# Substitutions in a minibinder against a Pseudoclavibacter DUF3499 domain-containing protein

The target is a DUF3499 domain-containing protein from Pseudoclavibacter.

Target sequence: MSHRPCSRVACTRKAEYTLTFDYEDKLAVIGPLAIAAEPHSYDLCARHAERSTPPQGWSMMRPVVLGS

Starting binder, the initial reference: MSKKEAKELYEELLKEIEKASPSIRESMRSLAKSFLEVAQKQEPSESGVKFFFKVLKMFPKSKSDSKRIKNFIRRMERKFFN

Predicted starting complex, target first:
């Protein structure tokens, strides 16, 4: 089973990225789809990864070129 | 890590990205820029920088790119954290 679905409710798109949170420094980072599960990580399709925003008071790091 | 040190890390990282396979360069540059922007708003803790390094290690698709990035991270940890 090589297909991983987007973690957003009702989304059936293929996951392409992993969103990971670091609660100690309040950082959210979008990176490539992770091979191993991490605590506080969520797989996202390109659409939801592009639309993701950090929780209030948090910083987010992301690749900018999701459609470039 | 100070804001100045974060900028130094960013500049060194860009040099290493140019050595990586073309397919991952743009994504890694974008993430590096995001790191610098965050670091200019708040000084990152050692754990925050190590978290960023963990994410960087996810980008390489080949053994040579992975080794290059791991060695870069080891050098930066020695420079800024020991």
């Amino acid at each position: 089973m090589s297909h991983r679905p987007c973690s957003r409710v009702a989304c059936t798109r293929k996951a392409e990225y992993t969103l990971t949170f670091d609660y100690e420094d309040k950082l959210a980072v979008i990176g490539p789809l992770a091979i191993a599960a991490e605590p506080h990580s969520y797989d996202l399709c390109a659409r939801h990864a592009e639309r993701s925003t950090p929780p209030q008071g948090w910083s987010m790091m992301r690749p900018v070129v999701l459609g470039s | 890590m100070s804001k100045k040190e974060a900028k130094e890390l960013y500049e060194e990282l860009l040099k290493e990205i140019e050595k990586a396979s073309p397919s991952i360069r743009e994504s890694m540059r974008s993430l590096a820029k995001s790191f610098l922007e965050v670091a200019q708003k708040q000084e990152p803790s050692e754990s925050g920088v190590k978290f960023f390094f963990k994410v960087l290690k996810m980008f390489p698709k080949s053994k040579s790119d992975s080794k290059r990035i791991k060695n870069f991270i080891r050098r930066m940890e020695r420079k800024f954290f020991n």

All structures and outcomes described here come from computational prediction rather than from measurement.

(1) One would expect the F51→L mutant to bind the target far more tightly than the reference. On binder helix 3, F51 lies against target T20, D22, L27 and V29, whereas leucine touches only T20 and V29. Binder S47 switches its hydrogen bond from target E24 to D22, and binder V38 gains contact with target M61. The smaller hydrophobic side chain may let the helix settle better against the target strands. This mutant becomes the reference.

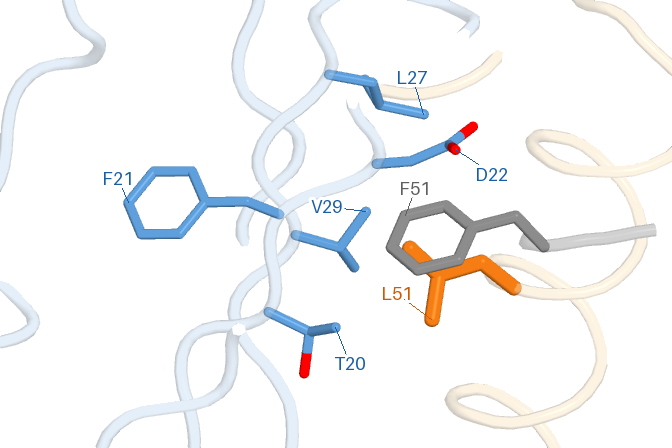
F51→L near target T20, D22, L27 and V29, with the old side chain in gray, the new one in orange and target residues in blue. Dashes in these pictures mark polar contacts in a single prediction; only those that persist from model to model count as bonds in the text.

(2) The M58→R mutant is classified as affinity-enhancing in the prediction. Methionine at this helix 3 position rests on target loop residues P32 and A34. Arginine keeps both contacts and adds a hydrogen bond to the P32 backbone and a salt bridge with target E38. Its aliphatic stem appears to stand in for methionine while its charged tip reaches polar partners. The substitution is carried forward.

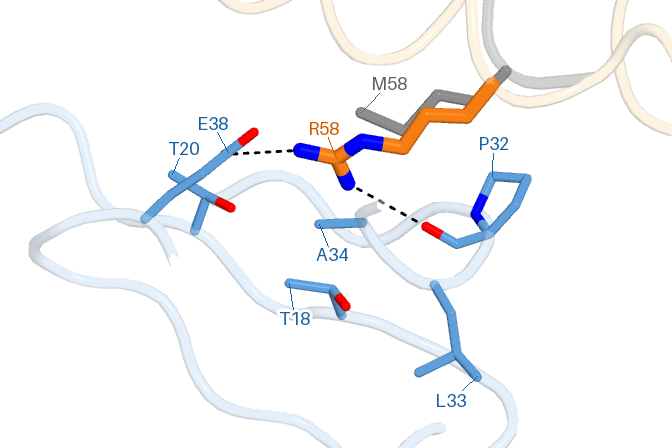
M58→R beside target P32, A34 and E38.

(3) With F35→I, the binder is predicted to grip the target far worse than the reference does. F35, on helix 2, sits against target M61, which the shorter, β-branched isoleucine scarcely reaches. Binder S34 also loses its hydrogen bond to the target R62 backbone, and binder V38 and Q42 lose their contacts with target S59. The ring probably helps seat this whole stretch of the binder, and F35 is retained.

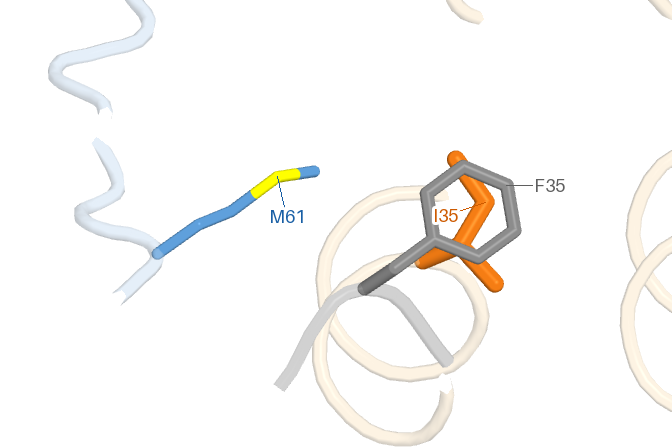
F35→I beside target M61.

(4) The computed affinity conferred by L31→F + V55→N roughly equals that of the reference. On helix 2, phenylalanine keeps the leucine's contacts with target M61 and R62 and extends to V29 and P63. On helix 3, asparagine lies against target V29, as valine does. Broader packing could be offset by placing an amide on a nonpolar surface, or both substitutions could matter little. The pair is not adopted.

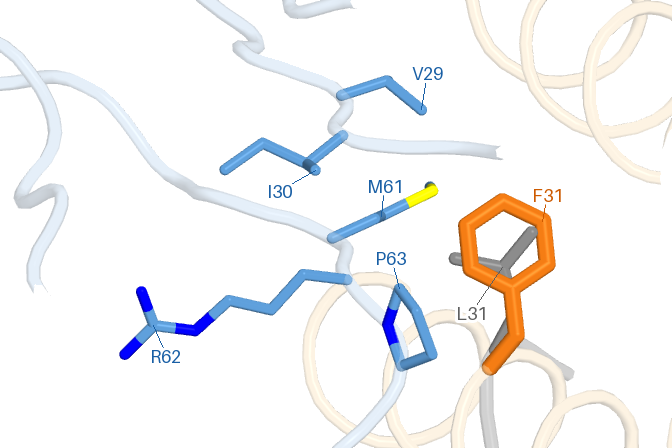
L31→F among target V29, M61, R62 and P63.

(5) The S45→R mutant is expected to bind about as tightly as the reference. In the binder loop preceding helix 3, S45 touches target E24 and hydrogen-bonds to D25 through both backbone and side chain. Arginine preserves the backbone bond and forms a salt bridge with target E24, which also gains a hydrogen bond from binder S47. These additions may merely compensate for the lost serine hydroxyl. The reference is unchanged.

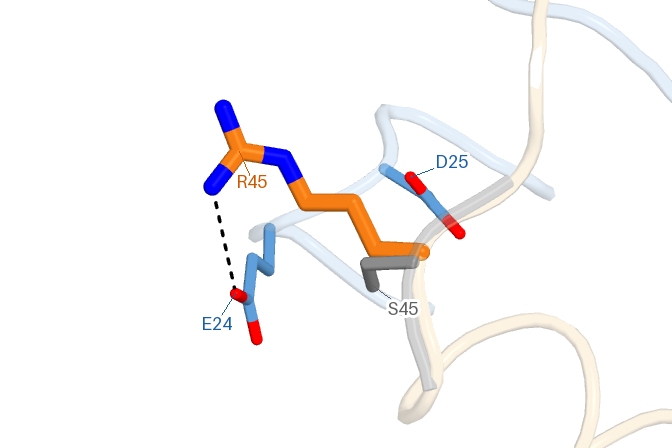
S45→R next to target E24 and D25.

(6) The prediction classifies S45→D + R58→V as strongly affinity-reducing. Aspartate keeps the backbone hydrogen bond to target D25 but brings a negative charge close to both E24 and D25. Valine still touches target P32, yet gives up the bond to its backbone, the contact with A34 and the salt bridge with E38. Charge repulsion and the loss of arginine's reach are both plausible causes, and their shares cannot be separated. Neither substitution is kept.

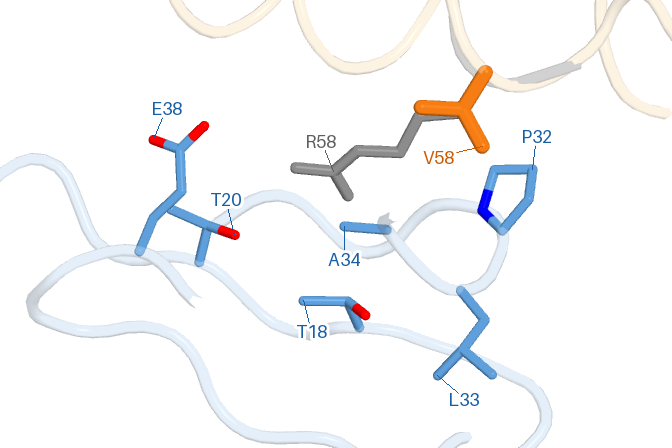
R58→V near target P32, A34 and E38.

(7) With R58→F, the modelled binder holds the target less well than the reference. The ring covers target P32, A34 and additionally I35, but it cannot reproduce arginine's hydrogen bond to the P32 backbone or its pairing with E38. Together with the methionine comparison, this suggests that the site favors a side chain combining packing with a polar tip over a purely hydrophobic one. Binder R58 stays.

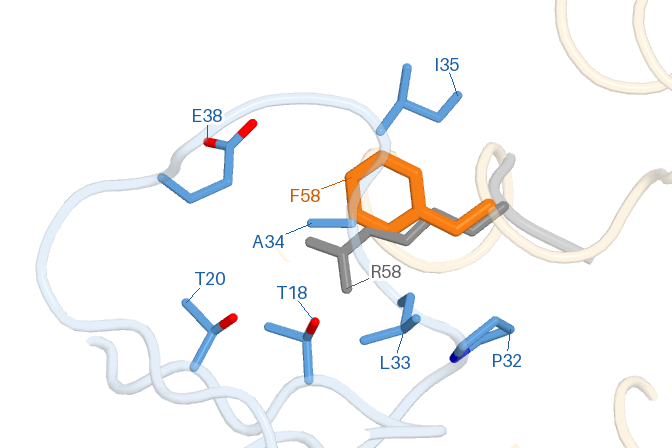
R58→F alongside target P32, A34, I35 and E38.

(8) The predicted affinity of G48→H trails that of the reference by a wide margin. The backbone of G48, early in helix 3, hydrogen-bonds to target D22 and D25. Histidine loses these bonds and leans instead on target L27 and M61. Binder Q42 loses its bonds to target D25 and S59, and binder S45 its backbone bond to D25, although binder S47 gains a bond to that aspartate. The bulky side chain likely prevents a close backbone approach, and glycine is retained.

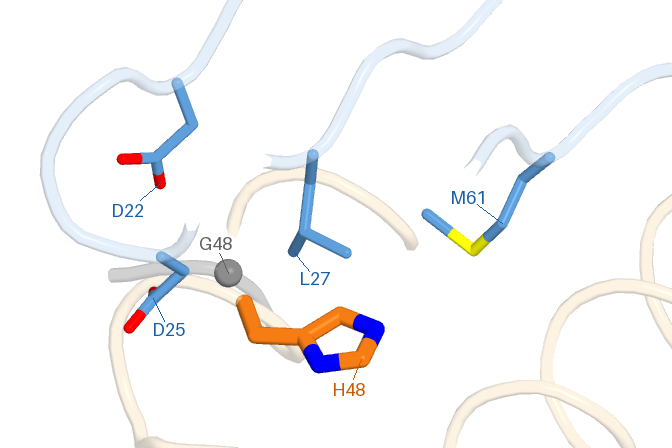
G48→H among target D22, D25, L27 and M61.

(9) One would expect Q42→K to bind with much the same strength as the reference. Q42, in the binder loop, hydrogen-bonds to target S59 and the backbone of D25, while lysine finds no lasting partner on the target. These bonds therefore seem dispensable, so their loss alone is unlikely to explain mutants 3 and 8. The substitution is not carried forward.

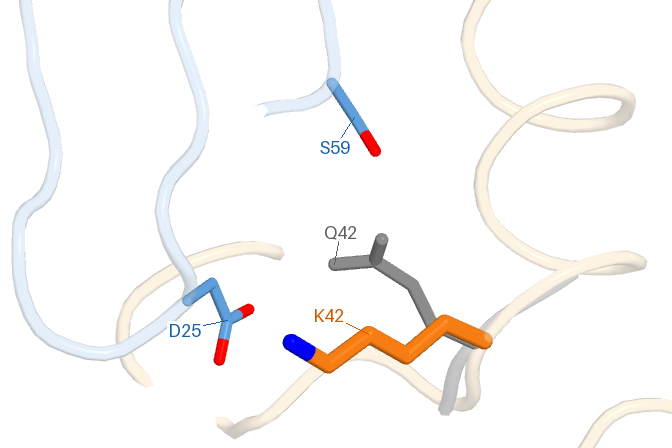
Q42→K near target D25 and S59.

(10) The L31→F + P44→L mutant is classed as enhancing the predicted affinity. Phenylalanine again adds target V29 and P63 to the M61 and R62 contacts made by leucine. In the binder loop, P44 only grazes target D25, whereas leucine rests against it and may also relax the backbone constraint of proline. Fuller packing at either site could account for the gain, but neither substitution is tested alone. Both enter the reference.

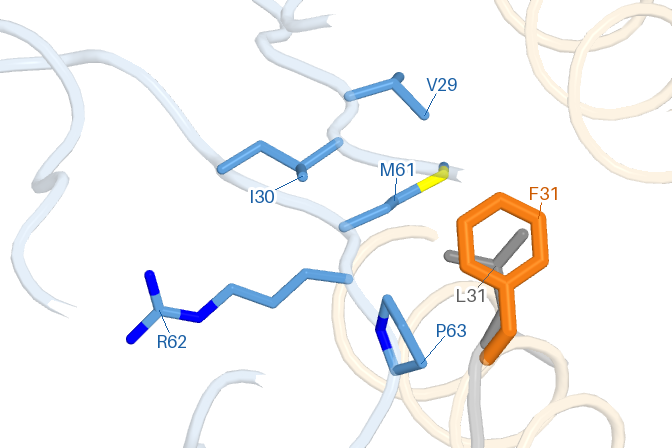
L31→F facing target V29, M61, R62 and P63.

(11) With V55→T, the binder's predicted grip on the target is about that of the reference. Threonine resembles valine in shape and maintains the helix 3 contact with target V29, so the added hydroxyl appears tolerated. Binder R58 loses its salt bridge with target E38, which hints that arginine's advantage does not rest on that pairing alone. V55 remains in the reference.

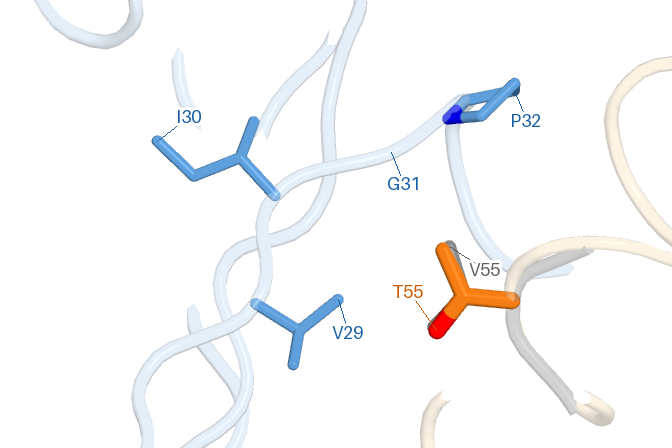
V55→T beside target V29, I30, G31 and P32.

(12) The modelled affinity conferred by F31→W falls far below that of the reference. Tryptophan touches the same target residues as phenylalanine, namely V29, M61, R62 and P63, so the contacts do not explain the decline. One possibility is that the larger indole fits poorly in a space that accommodates leucine or phenylalanine. Binder F31 is kept.

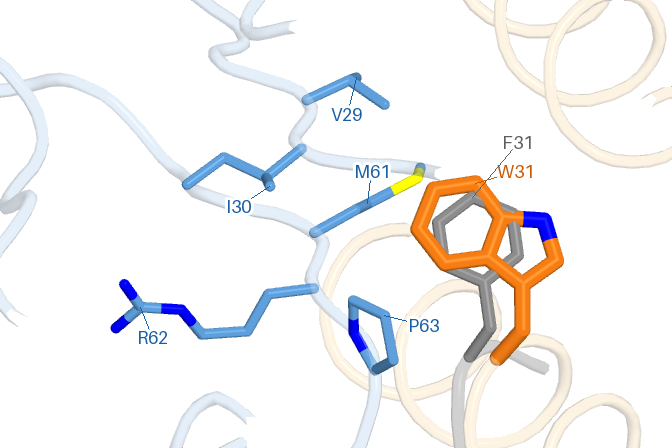
F31→W among target V29, M61, R62 and P63.

(13) The V38→N + S45→K mutant is expected to bind about as tightly as the reference. On helix 2, asparagine exchanges valine's packing against target S59 and M61 for contact with L27 and a hydrogen bond to the M60 backbone. Lysine lies along target D25 and keeps the backbone bond to it, but lacks serine's side-chain bond and E24 contact. Binder S47 gains a bond to target E24, while binder Q42 loses one to target S59. These exchanges may balance, and the reference stands.

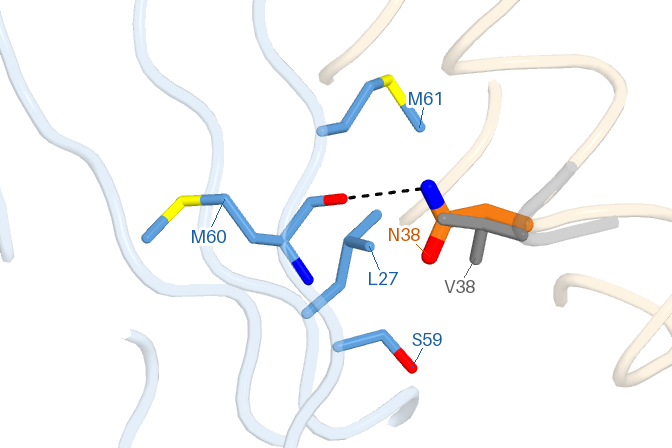
V38→N near target L27, S59, M60 and M61.

(14) The Q42→R mutant is classified as affinity-neutral in the prediction. Arginine preserves glutamine's hydrogen bonds to target S59 and the D25 backbone and adds one to the K26 backbone. Meanwhile, binder L44 and S45 cease to pack against target D25 and E24, respectively. As with lysine, a positive charge at this loop position offers no evident net benefit, and it is not adopted.

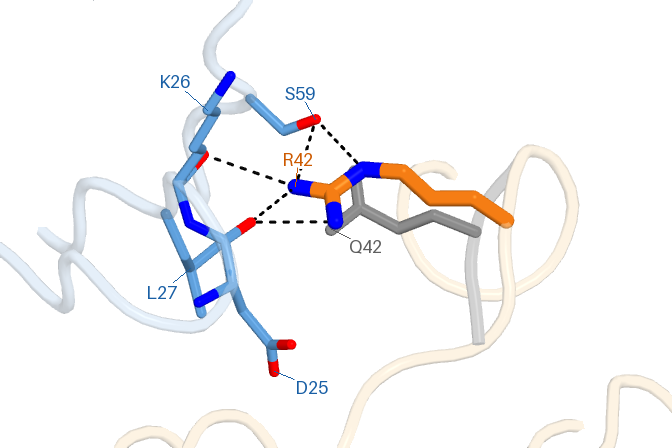
Q42→R next to target D25, K26, L27 and S59.

(15) With F52→A, the binder is computed to hold the target about as well as the reference. F52, on helix 3, contacts target M61, and alanine still does so despite its much smaller size. Binder F31, S34, F35 and V38 also surround that methionine, which may make the ring at position 52 redundant. The reference keeps F52.

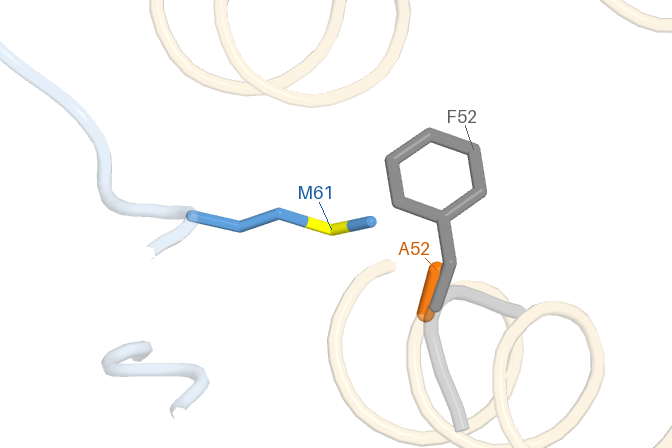
F52→A beside target M61.

(16) The predicted affinity of S47→T + L51→S trails that of the reference. Both positions lie on helix 3. Threonine moves the position 47 hydrogen bond from target D22 to E24, while the new serine bonds to D22 and gives up leucine's packing against target T20 and V29. Farther away, binder S30 shifts its hydrogen bond from the backbone of target V64 to that of P63. Lost hydrophobic contact is a plausible cause, although threonine may contribute. Neither substitution is retained.

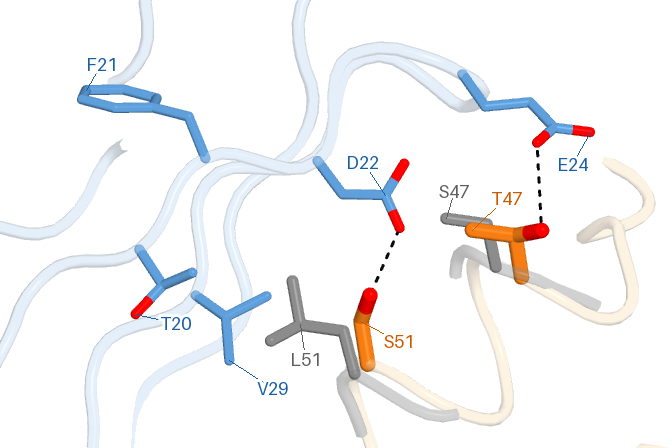
S47→T + L51→S near target T20, D22, E24 and V29.

(17) One would expect S27→M + S30→V to bind roughly as tightly as the reference. On helix 2, S27 hardly reaches target P63, whereas methionine lies against both P63 and Y17. Valine maintains the packing of binder S30 on target P63 and V64 but has no hydroxyl to bond to the V64 backbone. Added nonpolar contact may offset the missing bond. The reference is unchanged.

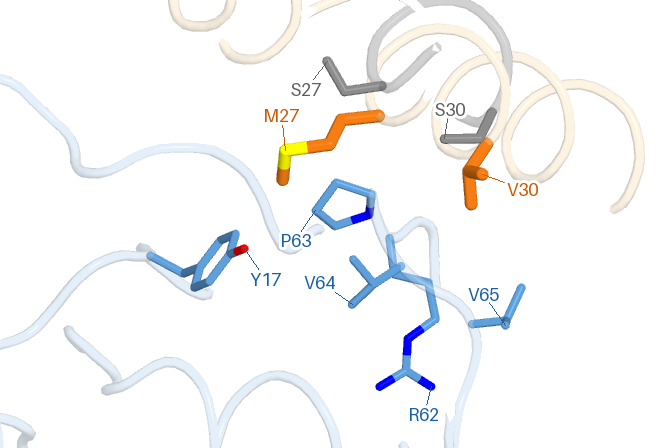
S27→M + S30→V beside target Y17, P63 and V64.

The best design overall is mutant 10, which carries L31→F + P44→L + F51→L + M58→R and is predicted to bind far more tightly than the starting binder, with a confidently modelled interface.

Final sequence: MSKKEAKELYEELLKEIEKASPSIRESMRSFAKSFLEVAQKQELSESGVKLFFKVLKRFPKSKSDSKRIKNFIRRMERKFFN

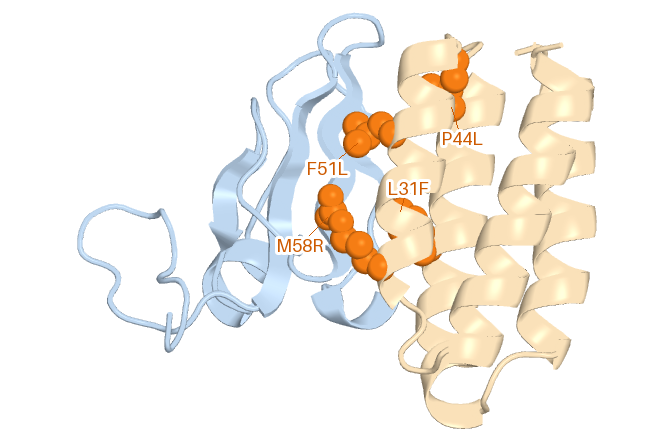
The final complex, with the target in pale blue, the binder in pale orange and the side chains that differ from the start as orange spheres.

The predictions favor a binder that covers target T20, V29, M61 and P63 with hydrophobic side chains of well-matched size. On helix 3, binder position 51 does far better with leucine than with phenylalanine, while serine, tested only in a pair, accompanies a decline. On helix 2, phenylalanine is strongly preferred to isoleucine at position 35 and to tryptophan at position 31. The benefit of binder F31 over leucine is seen only together with L44.

Near the target's acidic residues, the predictions favor glycine at binder position 48, where the backbone bonds to target D22 and D25, and arginine at binder position 58, which packs against target P32 and A34 while reaching the P32 backbone and E38. They argue against a bulky residue such as histidine at 48 and a purely hydrophobic one at 58. Binder position 45 accepts serine or a basic residue, whereas an acidic one is probably best avoided, though that evidence comes from a double mutant. Binder positions 42, 52 and 55 tolerate the substitutions tried, as do 27, 30 and 38 within pairs, and extra contacts at these sites bring no clear gain in predicted affinity.